The target, an HPt domain-containing protein from Spirochaetota, had this sequence: MDANDIFKGMEGIRKEYLINILEQGEKIKTLFLDGNIQNHLPEIRTFAHQISGSGSSYGFEFITEAGRSISSGVKNEEYQDTLKIIQNLLVKIKETVKTL

The starting binder was an antibody Fv: VH: EVQLLESGGGLVQPGGSLRLSCAASGFTDDVYYLSWVRQAPGKGLEWVSAINVYLDTTYYADSVKGRFTISRDNSKNTLYLQMNSLRAEDTAVYYCARQTISTFFDADLWGRGTLVTVSS VL: QSVLTQPPSVSAAPGQKVTISCSGSSSIISGLEISWYQQLPGTAPKLLIYDNDERPSGIPDRFSGSKSGTSATLGITGLQTGDEADYYCGTNYGPPVHVVFGGGTKLTVL

Binder residues are marked HC (heavy chain) or LC (light chain) and numbered sequentially along each chain. All structures and binding outcomes were computational estimates, and none was measured.

The site was helical. The HC loops covered target Ile19, Leu22, Glu23 and the region around Lys94, while the LC loops met target Lys29, Thr30, Leu33 and Gln87. Each variant was made from the best design so far, called the parent.

## Variant 1

HC Tyr54→Asn, HC Leu55→Ile and LC Leu32→Phe were made together. HC Tyr54 had rested on target Lys15 and Ile19, HC Leu55 on target Ile19 and Asn20, and LC Leu32 on target Lys29 and Leu33.

For this combination, predicted binding was far lower. No reliable pose emerged to explain the loss, and the parent was kept.

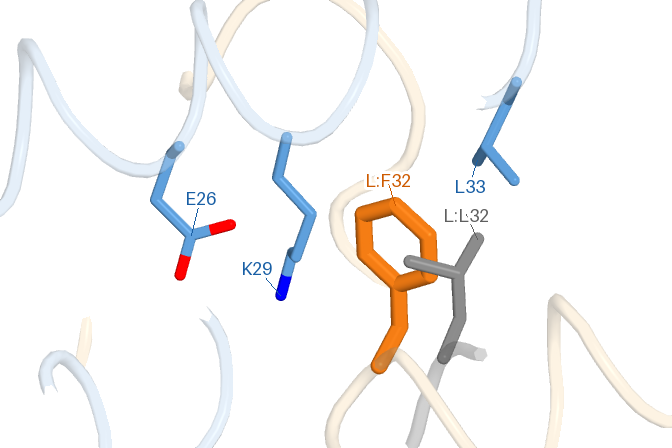
LC Leu32→Phe near target Glu26, Lys29 and Leu33, with the old side chain gray, the new one orange and target residues blue. Dashes in these pictures mark polar contacts in a single prediction; a bond that most other predictions lack is treated as absent in the text.

## Variant 2

LC Ile28→Asn put a polar amide where a hydrophobic side chain had touched target Leu33.

Predicted affinity diminished, and the parent stayed. The asparagine still reached target Leu33, but the LC Gly31 backbone lost its hydrogen bond to target Gln87, and HC Ile101 left target Lys94, suggesting a shift across the interface.

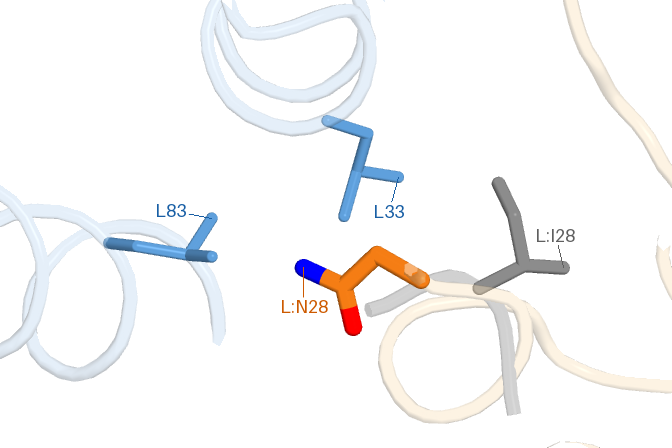
LC Ile28→Asn beside target Leu33 and Leu83.

## Variant 3

HC Ser102→Arg placed a long, positive side chain at a CDR-H3 position that had grazed target Lys98.

The substitution severely compromised predicted affinity and was discarded. No dependable pose was found, although crowding or repulsion near that lysine was plausible.

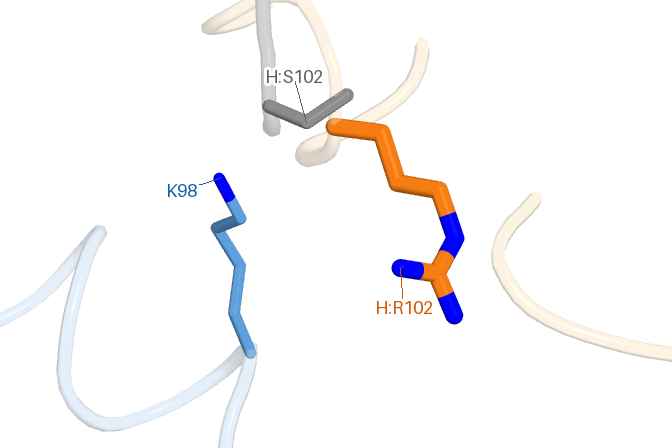
HC Ser102→Arg beside target Lys98.

## Variant 4

HC Asp56→Gly removed a CDR-H2 carboxylate that had no lasting contact with the target.

Against the parent, modelled binding was about equivalent. Glycine made no stable contact either, so the position probably contributed little. The parent was retained.

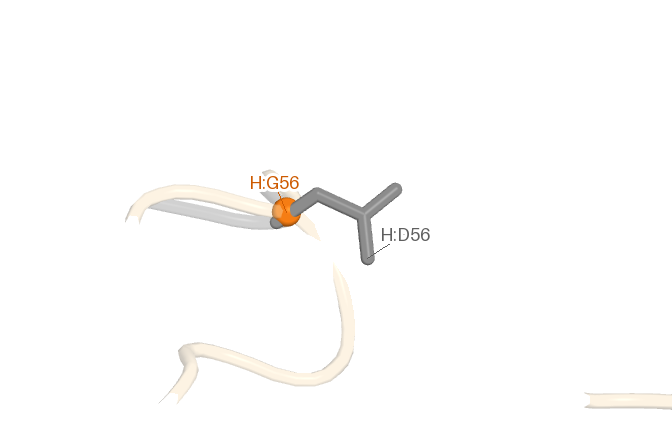
HC Asp56→Gly, with no target residue near enough to draw.

## Variant 5

HC Phe105→Leu and LC Gly31→Phe were combined with LC Ile28→Asn. HC Phe105 had lain against target Leu22, Glu26 and Lys94. LC Ile28 had touched target Leu33, and the LC Gly31 backbone had bonded to target Gln87.

For this set, predicted binding was higher, and it became the parent. LC Phe31 lay against target Leu33, Leu83 and Lys84, with a backbone hydrogen bond to Lys29. LC Asn28 still touched target Leu33, and HC Leu105 kept target Glu26 and Lys94. LC Glu33 gained a hydrogen bond to target Gln87 and a salt bridge to Lys94, but approached the like-charged Glu26. HC Asn52 lost its bond to target Glu23.

Covering a hydrophobic patch with the new ring may have helped, though the three contributions could not be separated.

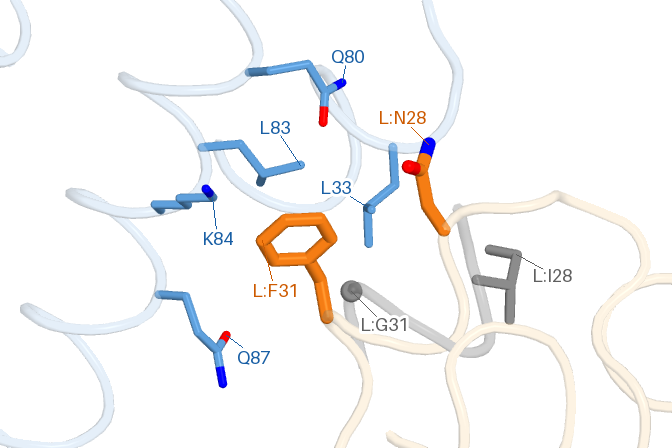
LC Gly31→Phe and LC Ile28→Asn near target Leu33, Leu83, Lys84 and Gln87.

## Variant 6

HC Tyr32→Trp, HC Tyr54→Phe and LC Phe31→Leu altered three aromatic contacts. HC Tyr32 had covered target Ile19 and Leu22 and hydrogen-bonded to Glu23. HC Tyr54 had touched target Lys15 and Ile19, and LC Phe31 the patch around target Leu83.

Computed affinity fell sharply, and the parent stood. The variant could not be placed with confidence, leaving the cause unresolved.

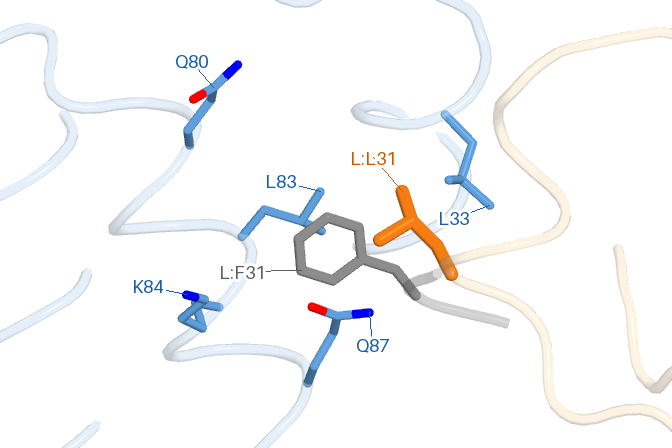
LC Phe31→Leu near target Leu33, Leu83 and Lys84.

## Variant 7

LC Phe31→Ile alone replaced the ring lying against target Leu33, Leu83 and Lys84.

The substitution compromised predicted affinity, so phenylalanine stayed. Isoleucine reached target Leu33 and Leu83 but not Lys84, and its backbone bonded to Gln87 instead of Lys29. Although HC Asn52 regained target Glu23, HC Leu105 and LC Glu33 lost target Lys94, and LC Tyr93 lost its bond to target Asp34. A broad, flat ring apparently suited this patch better than a shorter, branched chain.

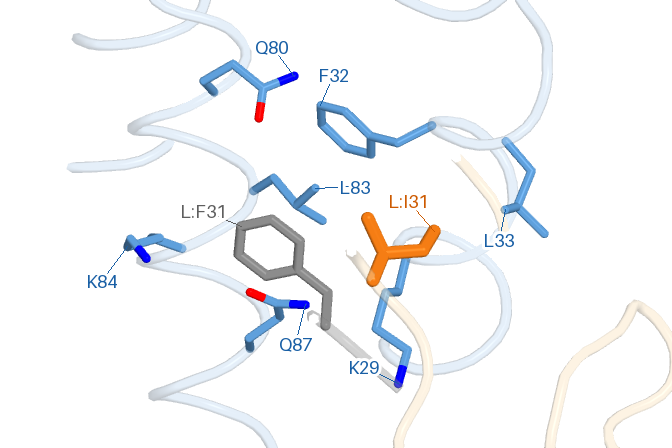
LC Phe31→Ile among target Lys29, Leu33, Leu83, Lys84 and Gln87.

## Variant 8

This variant carried HC Tyr54→Phe, HC Tyr59→Ile and HC Phe104→Trp. The old residues had, respectively, touched target Lys15 and Ile19, hydrogen-bonded to target Glu23, and rested on target Val91 and Lys94.

Modelled binding was far weaker than the parent's, and the set was dropped. No trustworthy pose resulted. Losing two hydroxyls or enlarging a ring could each have been costly.

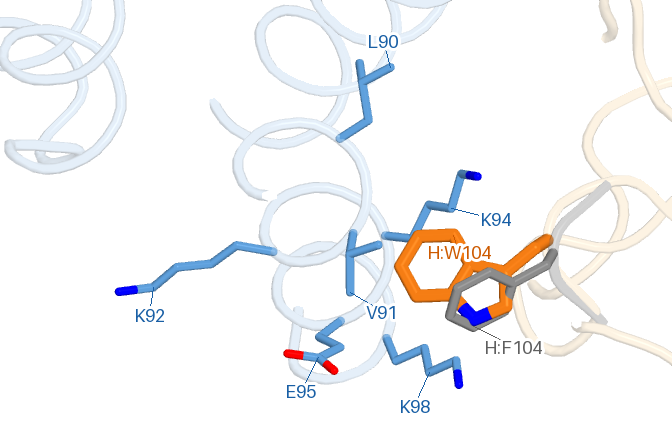
HC Phe104→Trp near target Val91, Lys94 and Lys98, with the variant laid onto the parent's pose.

## Variant 9

HC Tyr59→Asn and LC Tyr93→Thr exchanged two rings for short polar groups. HC Tyr59 had leaned on and bonded to target Glu23, while LC Tyr93 had covered target Thr30 and Leu33 and bonded to Asp34.

For this pair, predicted binding was much lower, and the parent remained. The pose was uncertain, but the shorter side chains may have been unable to reach the target's carboxylates.

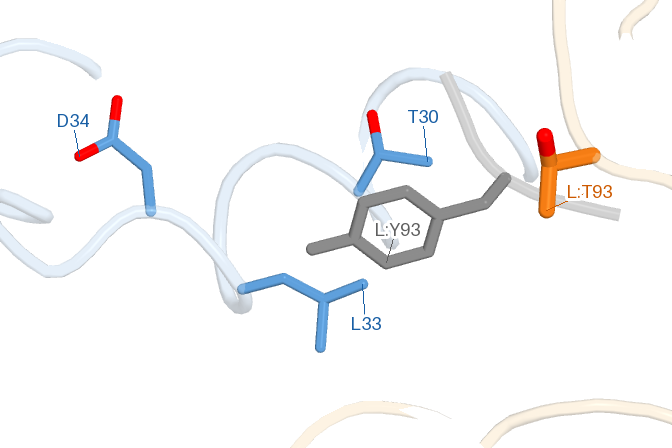
LC Tyr93→Thr beside target Thr30, Leu33 and Asp34.

## Variant 10

HC Phe104→Gly removed the ring on target Val91 and Lys94, and LC His98→Ala trimmed a CDR-L3 residue with no persistent target contact.

Predicted affinity improved, and both were carried forward. HC Gly104 only brushed target Lys94, and LC Ala98 made no stable contact. HC Asn52 and HC Thr57 gained hydrogen bonds to target Glu23, while HC Tyr32 lost one. LC Glu33 gave up both its salt bridge to target Lys94 and its unfavorable approach to Glu26. Less bulk may have let the loops settle differently, though neither substitution was tested alone.

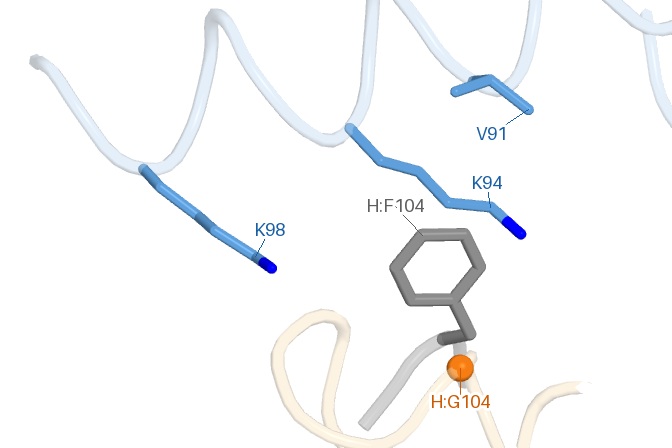
HC Phe104→Gly near target Val91, Lys94 and Lys98.

## Variant 11

HC Gly104→Thr, LC Asn28→Leu and LC Pro96→Arg came next. The first two positions had skimmed target Lys94 and Leu33, respectively, and the proline had rested on target Glu23.

The substitutions greatly compromised computed affinity and were set aside. Without a reliable pose, contacts could not explain the result.

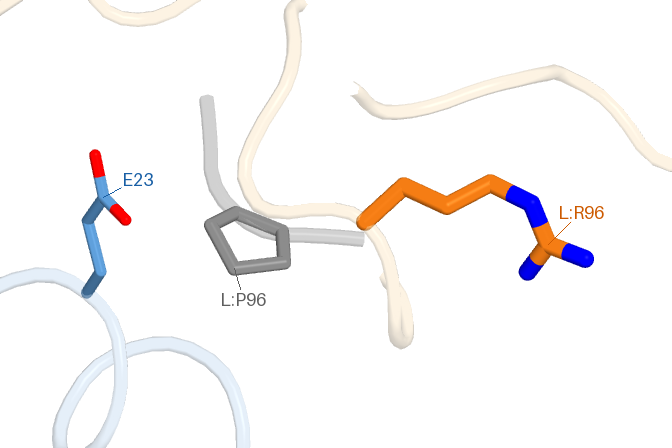
LC Pro96→Arg beside target Glu23, with the variant laid onto the parent's pose.

## Variant 12

LC Val97→Gly removed a CDR-L3 side chain that had no consistent contact with the target.

Predicted binding was stronger than the parent's, and the variant took its place. Glycine also lacked a stable contact, but HC Tyr59 now leaned on and hydrogen-bonded to target Lys27, and HC Tyr32 bonded to the backbone of target Ile19. HC Tyr33 lost its bond to target Glu23, and LC Phe31 left target Leu33. The benefit was presumably indirect, perhaps through greater backbone freedom beside LC Pro96.

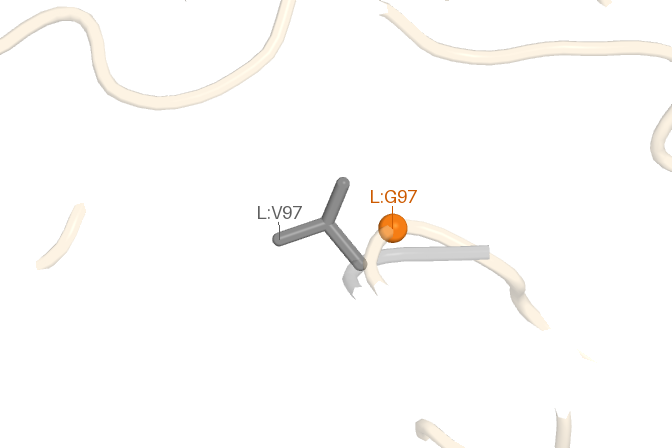
LC Val97→Gly, with no target residue close enough to show.

## Variant 13

HC Asp29→Glu, HC Thr57→Ser and HC Asp106→Ala were combined. Of the old residues, only the threonine had a lasting contact, a hydrogen bond to target Glu23.

For these three, predicted binding was higher, and all entered the parent. HC Ser57 preserved the bond, HC Glu29 just reached target Lys15, and HC Ala106 had no stable contact. HC Tyr32 gained a bond to the backbone of target Glu23, and HC Ile101 exchanged target Lys98 for Leu22. That more hydrophobic pairing may have helped, but no single substitution could be credited.

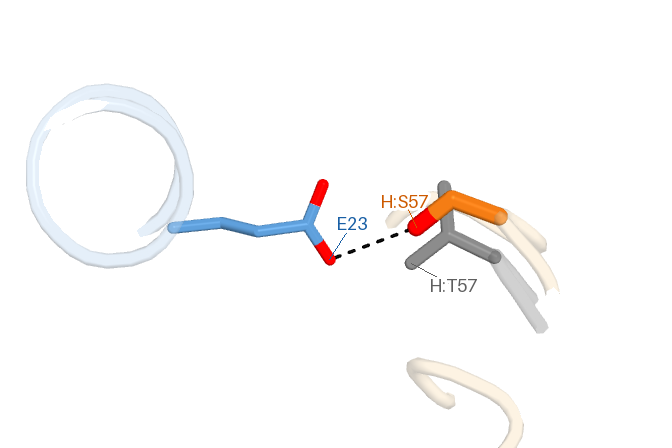
HC Thr57→Ser beside target Glu23.

## Variant 14

HC Asn52→Tyr, HC Tyr54→Asp and HC Leu105→Glu changed both size and charge. The asparagine had bonded to target Glu23, the tyrosine had covered target Ile19, and the leucine had lightly touched target Leu22, Glu26 and Lys94.

Predicted affinity diminished greatly, and the parent was kept. The binder adopted a different pose, with HC Tyr52 on target Ile19, Leu22 and Lys94. HC Asp54 touched target Val97 and formed a salt bridge with Lys98, while HC Glu105 paired with target Lys94 but lay near the negative Glu26. The new salt bridges apparently could not compensate for losing the original arrangement.

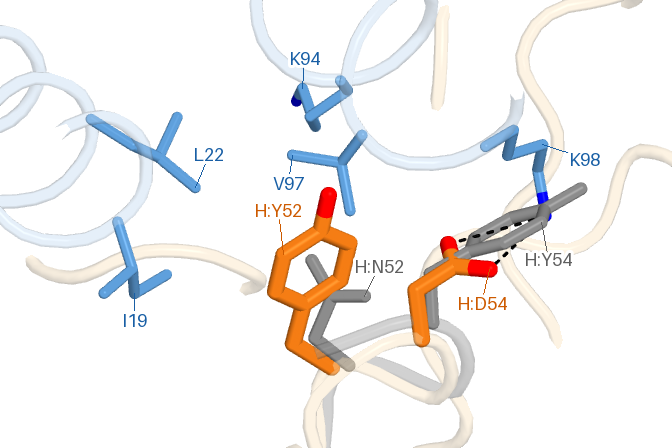
HC Asn52→Tyr and HC Tyr54→Asp near target Ile19, Leu22, Lys94, Val97 and Lys98, with the parent laid onto the new pose.

## Variant 15

HC Tyr33→Ser shortened a hydrogen-bond partner of target Glu26, and LC Pro96→Asp replaced the ring resting on target Glu23 and Lys27.

The pair severely compromised modelled affinity and was not adopted. LC Asp96 formed a salt bridge with target Lys27 and HC Leu105 settled on target Glu26, but HC Ser33 had no lasting contact. Hydrogen bonds from HC Tyr32, Asn52 and Tyr59 to target Ile19, Glu23 and Lys27, respectively, disappeared, probably outweighing the gains.

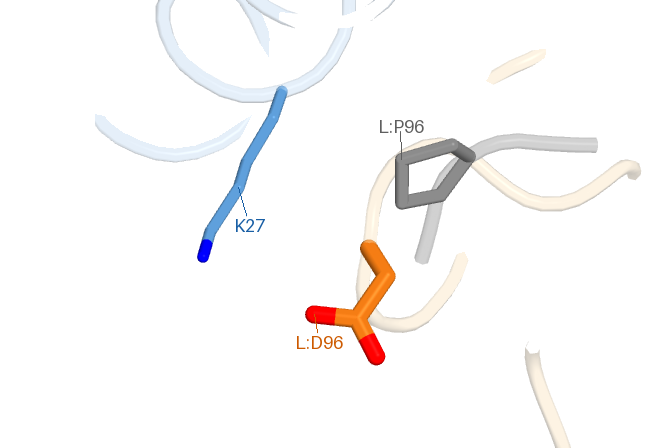
LC Pro96→Asp beside target Lys27, with the parent laid onto the new pose.

## Variant 16

HC Glu29→Asp was joined by HC Thr100→Ser and LC Asn92→Arg. The glutamate had grazed target Lys15, and the other two had no stable target contacts.

Against the parent, predicted binding was far weaker, and the variant was discarded. HC Asp29 still grazed target Lys15, and HC Ser100 remained unengaged. LC Arg92 formed a salt bridge with target Glu26 and HC Tyr33 bonded to target Glu23, but HC Ile101 lost target Leu22 and Val97. Accommodating the arginine may have cost this hydrophobic packing, although its effect was not isolated.

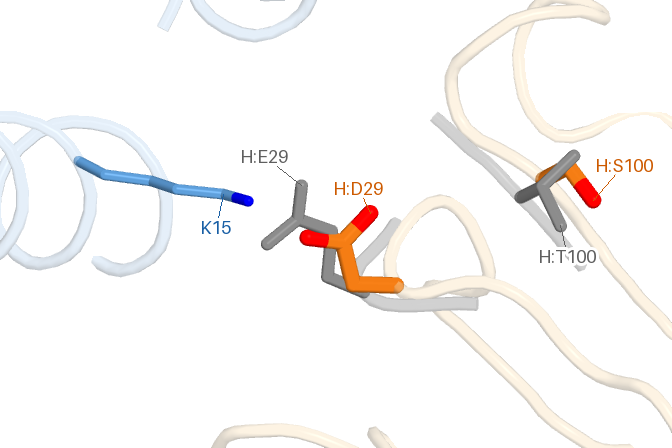
HC Glu29→Asp and HC Thr100→Ser, shown with target Lys15.

## The final design

Variant 13 was the best overall and was predicted to bind far better than the starting design. It carried HC Asp29→Glu, Thr57→Ser, Phe104→Gly, Phe105→Leu and Asp106→Ala, with LC Ile28→Asn, Gly31→Phe, Val97→Gly and His98→Ala.

Its sequence was: VH: EVQLLESGGGLVQPGGSLRLSCAASGFTEDVYYLSWVRQAPGKGLEWVSAINVYLDSTYYADSVKGRFTISRDNSKNTLYLQMNSLRAEDTAVYYCARQTISTGLAADLWGRGTLVTVSS VL: QSVLTQPPSVSAAPGQKVTISCSGSSSNISFLEISWYQQLPGTAPKLLIYDNDERPSGIPDRFSGSKSGTSATLGITGLQTGDEADYYCGTNYGPPGAVVFGGGTKLTVL

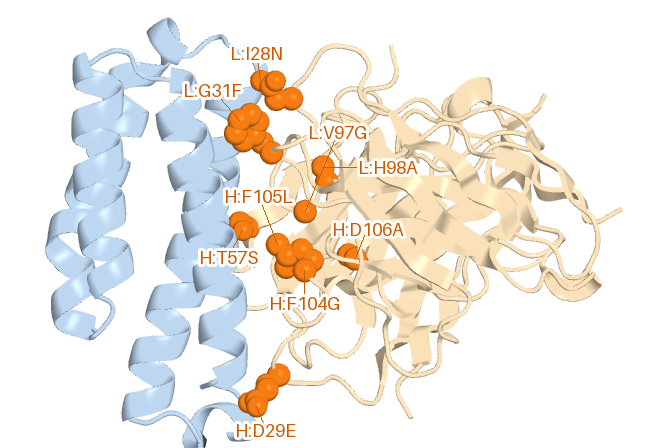
The final complex, with the target pale blue, the binder pale orange and side chains that differ from the start as orange spheres.

In this confidently modelled interface, the predictions favored neutral hydrogen-bond donors facing the target's acids. HC Asn52, Ser57 and Tyr59 surrounded target Glu23, HC Tyr33 met target Glu26, and LC Tyr93 met target Asp34. LC Pro96 rested on target Glu23 and Lys27, and LC Glu33 supplied a salt bridge to target Lys29.

They also favored aromatic or aliphatic cover over two hydrophobic patches. HC Tyr32, Tyr54 and Ile101 together covered target Ile19, Leu22 and Val97. LC Phe31 covered target Leu83 and Lys84, where its ring outperformed isoleucine. Small residues were favored at some positions with little direct contact, most clearly glycine at LC 97 and, as a pair, HC Gly104 and LC Ala98.

The predictions disfavored arginine at HC 102 and new salt bridges gained at the expense of existing packing or hydrogen bonds. Every variant replacing an interface tyrosine or LC Pro96 also had much weaker predicted binding, which argued for keeping those residues, although none was changed alone.